Design review of a nanobody against a Methylobacterium DUF6968 family protein

The target, a DUF6968 family protein or one domain of it: MVIGVRVLTIRAPDGDVPVPVRLRAPEYADGHWICRYTIDWPEQPRDSFGAGADALQALHMAMQKIGLDLHVSAAHKAGA

The starting nanobody: QVQLVESGGGLVQPGRSLRLSCAASGYFFSLYRLAWYRQAPGKQRELVASINSGGTTRYADSVKGRFTISRDNGKNTVYLQMNSLKPEDTAVYYCNVDNLDYWGQGTQVTVSS

A model of the two together, with the target as the first chain:
Amino acid sequence: MVIGVRVLTIRAPDGDVPVPVRLRAPEYADGHWICRYTIDWPEQPRDSFGAGADALQALHMAMQKIGLDLHVSAAHKAGA
Amino acid sequence: QVQLVESGGGLVQPGRSLRLSCAASGYFFSLYRLAWYRQAPGKQRELVASINSGGTTRYADSVKGRFTISRDNGKNTVYLQMNSLKPEDTAVYYCNVDNLDYWGQGTQVTVSS
């Protein structure tokens, strides 16, 4: 279940490209909590997760990793 | 928080061995793909070796048979055993978690006679 969506824009000479970021509800799996997220980069979609001992830790880690993924991409492709 | 600290680099003669370590902070790093990259002066950073959560490894052609990546899930640590070192292995080596473009200071490896 998606619990959050944020749509970013890559600014390019040929026009703006939307990049949806989707965060899913934390889920228990194999003794861990996993909070999955996706970033729909136009060339290579990113599908990853945060993990933790409980749902809040997993969510927190997913949010931190999204921040890292987005910070690097803004630096490489164009300023926000 | 995600923090990466590489160690184990140094100056060695060709043919010798080094073992790099990378201590990572963060919960459940055992679930992520881990990797070593290197960057030589004037060159782009390149993948050296990777290991996924299931233990499957991948190596750059230039290091196959000489380098071995491994992980210690109990210590949140990834290793790179580098045997039969060559001058072309000279670089700053960086560890990487989950393909994030997030890098520590790295550890310098210099192979020179």
């Amino acid at each position: 279940m998606v619990i959050g969506v944020r749509v970013l824009t890559i600014r390019a000479p040929d026009g703006d490209v939307p990049v949806p970021v989707r965060l899913r509800a934390p889920e228990y799996a194999d003794g861990h909590w996993i909070c999955r997220y996706t970033i729909d980069w136009p060339e290579q979609p990113r599908d990853s997760f945060g993990a933790g001992a409980d749902a809040l830790q997993a969510l927190h880690m997913a949010m931190q990793k999204i921040g890292l993924d987005l910070h690097v991409s803004a630096a490489h492709k164009a300023g926000a | 928080q995600v923090q990466l600290v590489e160690s184990g680099g140094g100056l060695v003669q060709p043919g010798r061995s080094l073992r790099l370590s990378c201590a990572a902070s963060g919960y459940f790093f055992s679930l992520y793909r881990l990797a070593w990259y290197r960057q030589a002066p004037g060159k782009q950073r390149e993948l050296v070796a990777s290991i996924n959560s299931g233990g499957t490894t991948r190596y750059a052609d230039s290091v196959k048979g000489r380098f071995t990546i491994s992980r210690d899930n109990g210590k949140n640590t990834v290793y790179l055993q580098m045997n039969s070192l060559k001058p072309e292995d000279t670089a700053v080596y960086y560890c990487n978690v989950d393909n994030l473009d997030y890098w520590g200071q790295g550890t310098q490896v210099t192979v020179s006679s």

The site spans target strand residues His32, Arg46 and Ser48 through Gly52, loop residue Ala53, and a helical surface including Met61, Lys65 and Leu68. The binder's CDR1 lays Phe28, Leu31 and Tyr32 against the strands. In CDR3, Asp98 forms salt bridges with target Arg46 and Lys65, while Leu100, Asp101 and Tyr102 meet the helical surface. Numbering is sequential along each chain and follows no antibody convention. All structures and binding outcomes here are computed rather than measured. Each trial modifies the best design so far, called the parent sequence.

In the first trial, the variant with Gly26 to Tyr and Phe28 to Trp shows essentially unchanged predicted binding. Tyr26 reaches target Lys65, while Trp28 gains a hydrogen bond to the backbone of target Gly52 but gives up Ala53. The gains and losses may cancel, and neither substitution is kept.

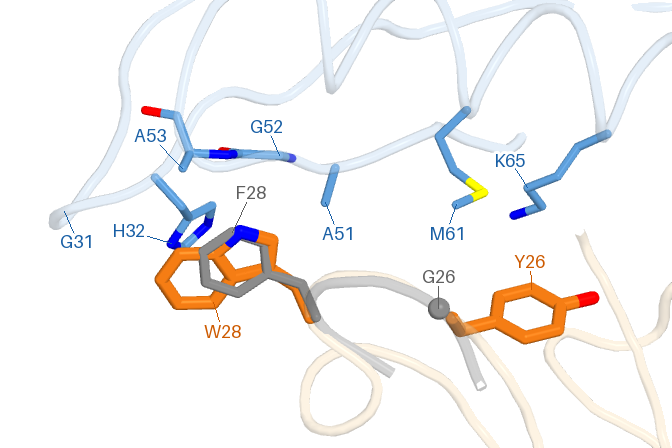
Gly26 to Tyr and Phe28 to Trp, with old side chains gray, new ones orange, and target residues including His32, Gly52 and Lys65 blue. Throughout, dashed lines are the polar contacts of just the one model drawn; the text goes by what most predictions agree on, which may be fewer bonds.

Introducing Phe28 to Trp, Asn99 to Gln and Leu100 to Gly is predicted to lower binding. No reliable bound arrangement emerges, so the new contacts are unknown. Glycine removes the side chain resting on target Lys65 and Leu68, which may matter in this background.

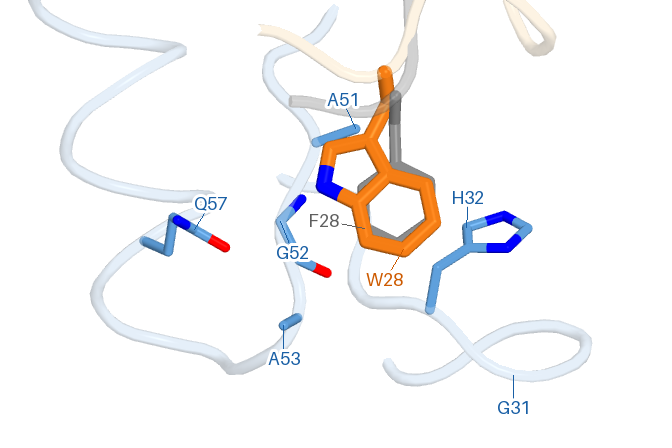
Phe28 to Trp beside target His32, Ala51, Gly52 and Ala53.

For Phe28 to Leu with Asn99 to Glu, the computed change in binding is a decrease. The complex is uncertain, but leucine may cover target His32 and Ala51 through Ala53 less well than a flat ring. The effect of an acid near target Arg46 cannot be separated.

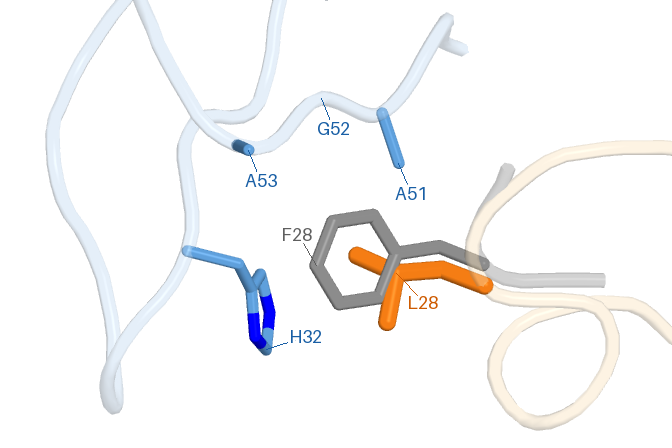
Phe28 to Leu beside target His32 and Ala51 through Ala53.

With Tyr32 to Ile and Asp98 to Gln, predicted binding deteriorates sharply. In the parent sequence, Tyr32 lies against target Phe49 and hydrogen bonds to its backbone, while Asp98 pairs with target Arg46 and Lys65. Losing the ring, hydroxyl and charge could explain why the variant cannot be placed confidently.

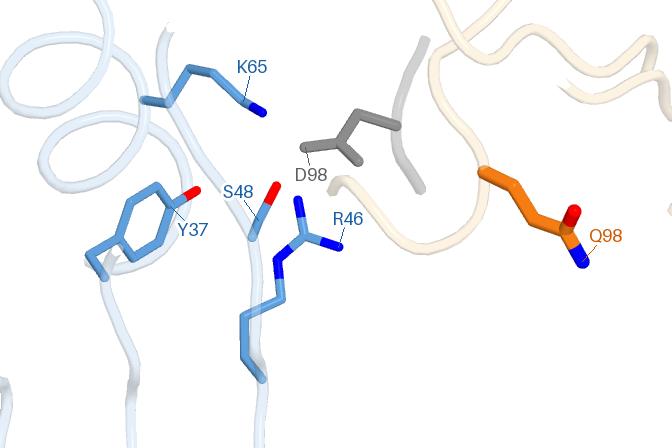
Asp98 to Gln among target Arg46, Ser48 and Lys65.

The variant with Phe28 to Gln, Asp98 to Gln and Leu100 to Tyr shows greatly reduced predicted binding. Its placement is unresolved. It removes the ring beside target His32, neutralizes the bridging acid and adds bulk near target Leu68, any of which could contribute.

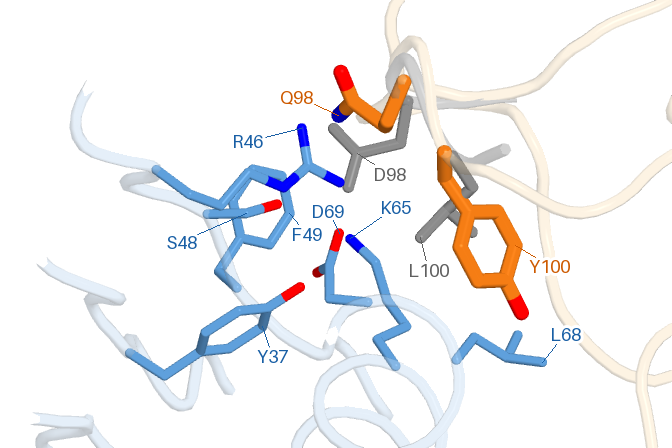
Leu100 to Tyr and Asp98 to Gln near target Arg46, Lys65 and Leu68.

Introducing Tyr27 to Trp, Leu31 to Tyr and Tyr102 to Phe is expected to lower binding. Leu31 fits against target His32 and Phe49, where a larger ring might be crowded. Without a dependable structure, the other substitutions remain equally possible causes.

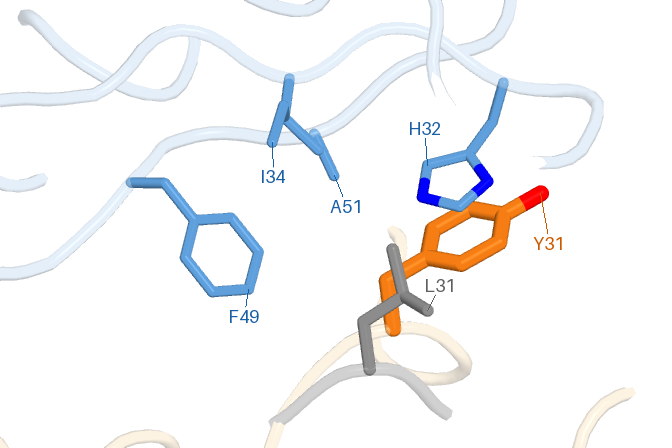
Leu31 to Tyr beside target His32, Ile34 and Phe49.

For Leu31 to Phe with Asp98 to Ser, the modelled change in binding is a large decrease. The new contacts are uncertain. Serine is short and neutral, so it cannot keep the salt bridges to target Arg46 and Lys65, and position 31 again grows bulkier.

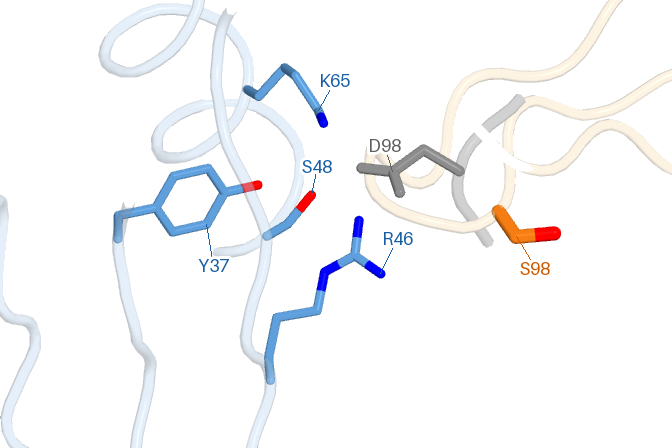
Asp98 to Ser among target Arg46, Ser48 and Lys65.

With Asp98 to Asn and Asp101 to Asn, predicted binding falls steeply. Asp101 originally touches target Val72. Both amides keep roughly the shape of aspartate, yet no convincing complex forms, suggesting that charge matters, most plausibly between target Arg46 and Lys65.

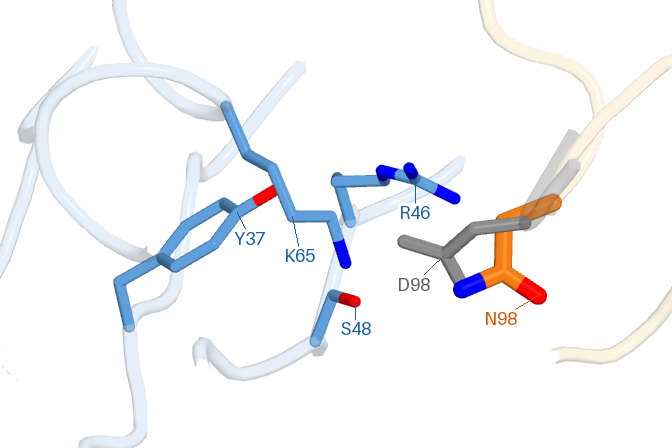
Asp98 to Asn among target Arg46, Ser48 and Lys65.

The variant with Phe28 to Ala, Leu34 to Phe and Leu100 to Asn shows much weaker computed binding. Its position is unsettled, but it probably sheds nonpolar contact with both the target's strands and its helical surface. Leu34 has no steady target contact, so any effect there may be indirect.

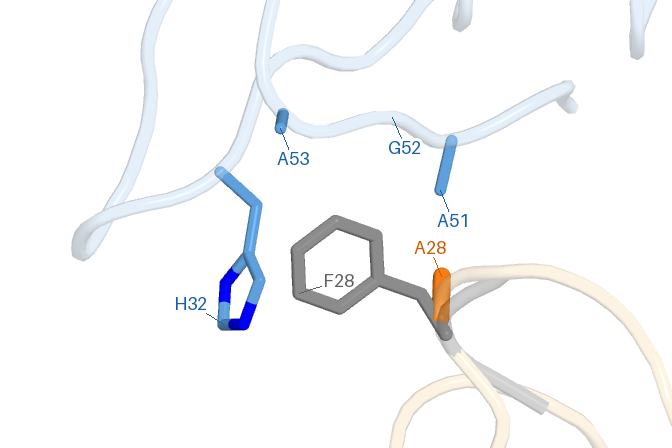
Phe28 to Ala beside target His32 and Ala51 through Ala53.

Introducing Asp98 to Ala, Leu100 to Arg and Asp101 to Ser is predicted to lower binding greatly. CDR3 loses its acids and gains a positive charge near target Lys65. Repulsion is plausible, though no reliable structure confirms it.

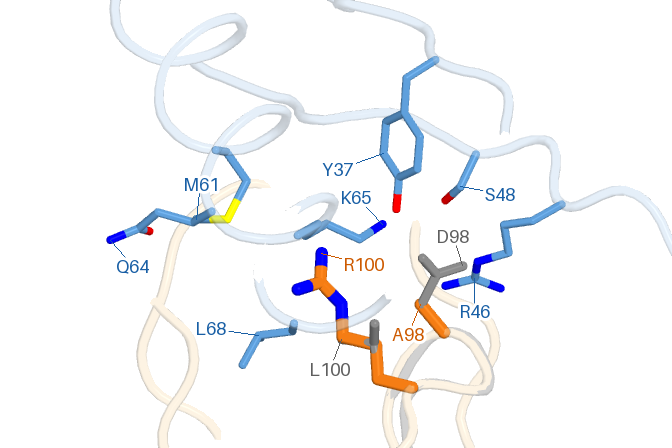
Leu100 to Arg and Asp98 to Ala near target Arg46, Lys65 and Leu68.

For Gly26 to Tyr, Tyr27 to Ala and Phe28 to Trp, the predicted change in binding is an increase. Tyr26 hydrogen bonds to the backbone of target Ala51 and rests on Met61, which glycine only grazes. Trp28 covers target His32 and Ala51 through Ala53. Only Ala27, which makes no steady contact, distinguishes this from the first trial, so removing the loosely engaged Tyr27 may let its larger neighbours settle. This variant replaces the starting design as the parent sequence.

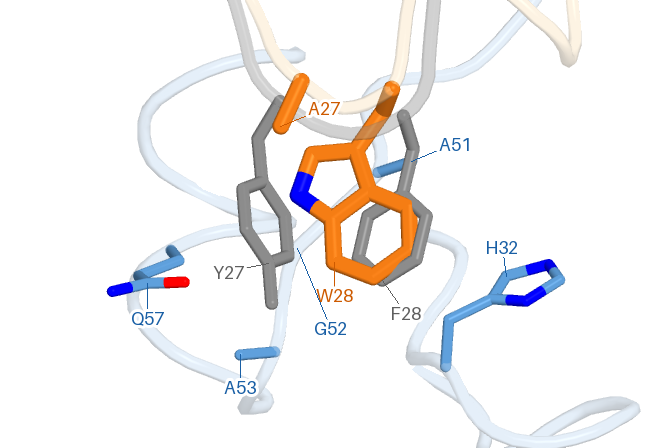
Phe28 to Trp and Tyr27 to Ala near target His32, Ala51 and Gln57.

With Thr56 to Ser and Asn99 to Gln, modelled binding deteriorates. Position 56 in CDR2 stays without steady contact, and position 99 still only brushes target Arg46. Elsewhere, packing is lost between Asp98 and target Lys65 and between Tyr102 and target Leu68. The substituted residues' own contacts do not explain this.

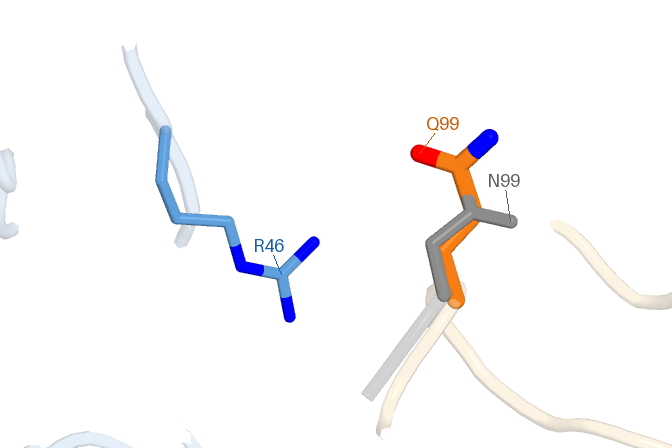
Asn99 to Gln beside target Arg46.

The variant with Tyr26 to His, Asp98 to Tyr and Asp101 to Asn shows greatly reduced predicted binding. No clear arrangement emerges. A bulky neutral ring probably suits target Arg46 and Lys65 poorly, and the shorter histidine may not reach the backbone of target Ala51.

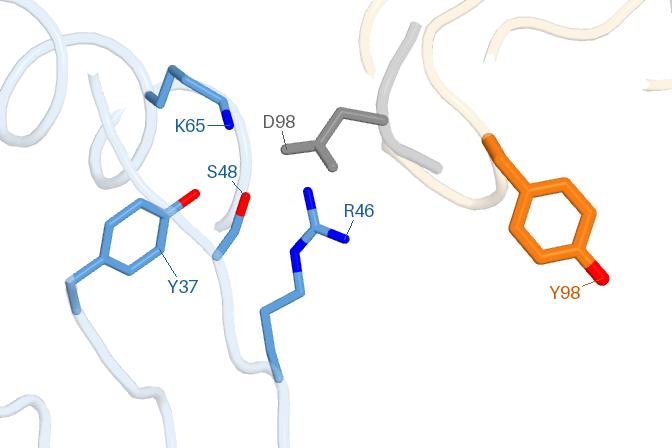
Asp98 to Tyr among target Arg46, Ser48 and Lys65.

Introducing Asn99 to Gln and Leu100 to Gly is predicted to raise binding greatly. Position 100 gives up target Lys65 and Leu68, and both new residues merely graze target Arg46. Tyr26 and Tyr32 now hydrogen bond to target Lys65, and Trp28 to the backbone of target Ala51. Tyr26 leaves target Met61, and Asp98 loses its packing against target Lys65 but keeps the salt bridge.

Removing leucine may open that lysine to the tyrosines, although neither substitution is tested alone. The same pair fares worse in the second trial, without Tyr26 and Ala27, so the benefit appears to depend on CDR1. Both substitutions join the parent sequence.

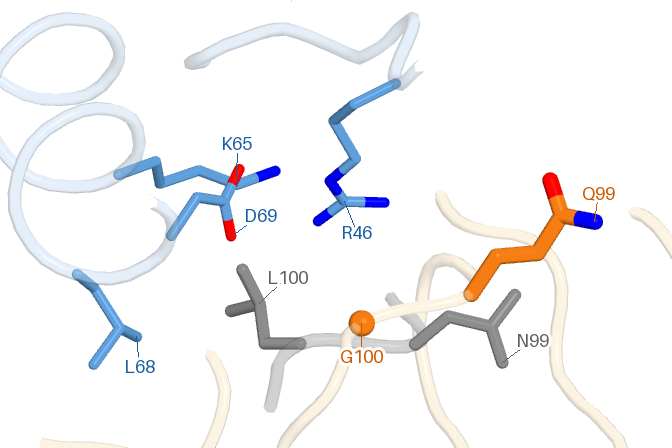
Leu100 to Gly and Asn99 to Gln near target Arg46, Lys65 and Leu68.

For Tyr26 to Thr with Tyr102 to Met, the computed change in binding is a large decrease. In the parent sequence, Tyr102 hydrogen bonds to target Arg46 and leans on Leu68. The variant's contacts are unresolved, but methionine lacks the hydroxyl, and threonine is probably too short to reach target Lys65.

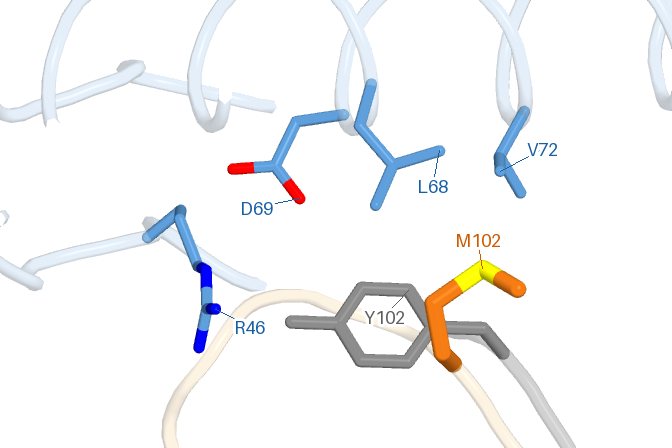
Tyr102 to Met near target Arg46, Leu68 and Val72.

With Asp98 to Phe and Tyr102 to Asp, predicted binding deteriorates severely. The binder finds no trustworthy placement. An acid at 102 apparently cannot replace the one bridging target Arg46 and Lys65, and it is a poor partner for the target's nonpolar Leu68.

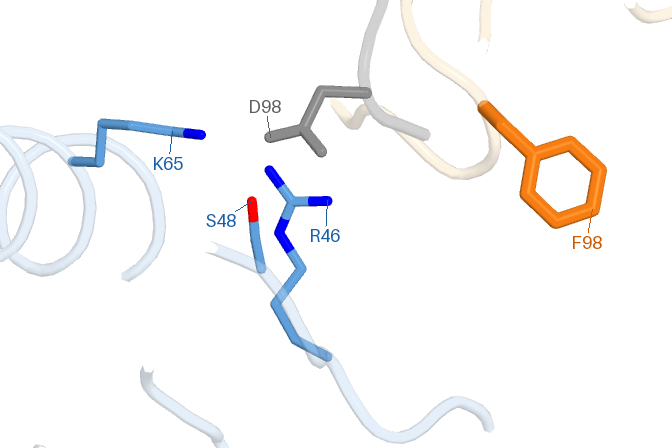
Asp98 to Phe among target Arg46, Ser48 and Lys65.

The variant with Leu31 to Pro, Tyr32 to Asp and Gly100 to Leu shows far weaker modelled binding. Its structure is uncertain. Proline may distort CDR1, aspartate is unlikely to span target Phe49 and Lys65 as tyrosine does, and the restored leucine may obstruct that lysine.

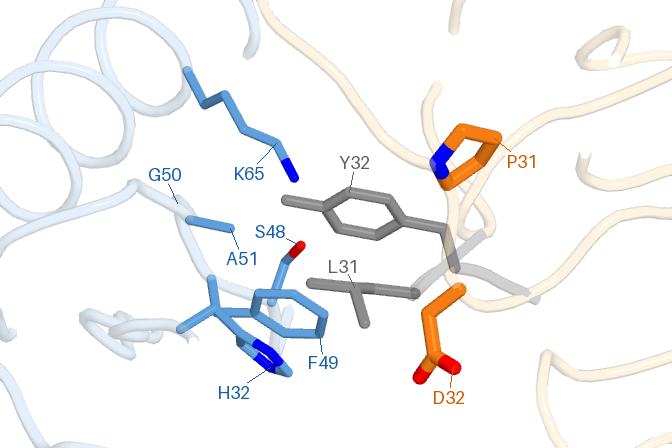
Tyr32 to Asp and Leu31 to Pro near target His32, Phe49 and Lys65.

Introducing Ala27 to Leu and Tyr102 to Phe is expected to lower binding. Leu27 makes no steady contact, while Phe102 lies against target Lys65 and Leu68 without the hydrogen bond to Arg46. The binder shifts, returning Tyr26 to target Ala51 and Met61. Tyr26 and Tyr32 lose their hydrogen bonds to target Lys65, as does Trp28 to target Ala51. The missing hydroxyl is a plausible cause, but so is renewed bulk at 27.

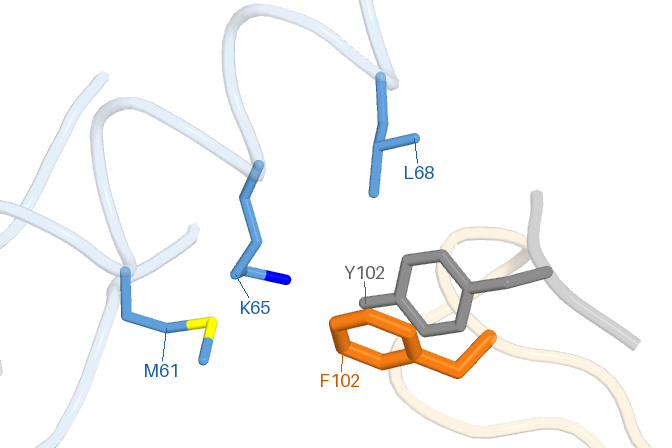
Tyr102 to Phe near target Met61, Lys65 and Leu68.

For Tyr26 to Lys, Leu31 to Gly and Asp98 to Arg, the predicted change in binding is a large decrease. No dependable complex results. The new positive charges probably repel target Arg46 and Lys65, while glycine removes the side chain covering target His32 and Phe49.

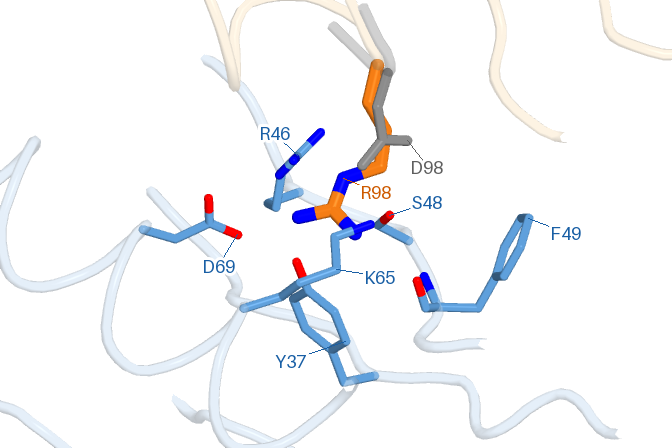
Asp98 to Arg among target Arg46, Ser48 and Lys65.

The best design carries Gly26 to Tyr, Tyr27 to Ala, Phe28 to Trp, Asn99 to Gln and Leu100 to Gly. Its predicted binding is far better than the starting design's, and its interface is modelled with moderate confidence.

The final sequence: QVQLVESGGGLVQPGRSLRLSCAASYAWFSLYRLAWYRQAPGKQRELVASINSGGTTRYADSVKGRFTISRDNGKNTVYLQMNSLKPEDTAVYYCNVDQGDYWGQGTQVTVSS

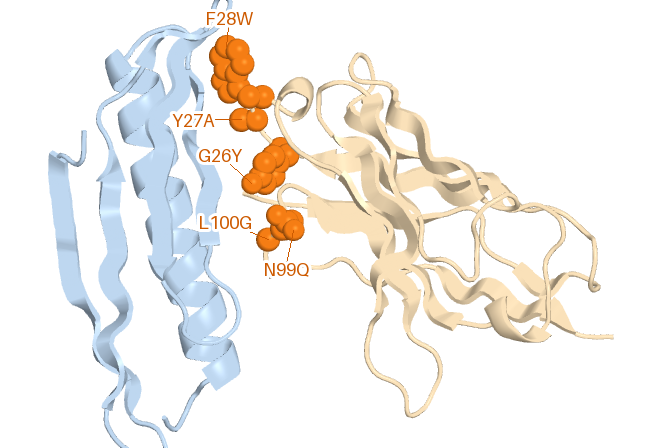
The final complex, with the target pale blue, the binder pale orange and side chains that differ from the start as orange spheres.

The predictions favor a binder organized around target Arg46 and Lys65. Asp98 forms salt bridges with both and hydrogen bonds to target Ser48. Every variant replacing it fares far worse, although each also carries other substitutions. Tyrosines complete this polar network, with Tyr26 and Tyr32 reaching target Lys65 and Tyr102 reaching target Arg46 while covering Leu68.

Along the strands, the predictions favor a broad aromatic side chain at binder position 28, with Leu31 and Tyr32 against target Phe49. Small residues at 27 and 100 appear to help in combination with Tyr26 and Trp28, and glycine at 100 is supported only alongside Gln99. The changes to avoid are neutral or positive residues at 98, added positive charge near target Lys65, and loss of the rings at 26, 28, 32 and 102.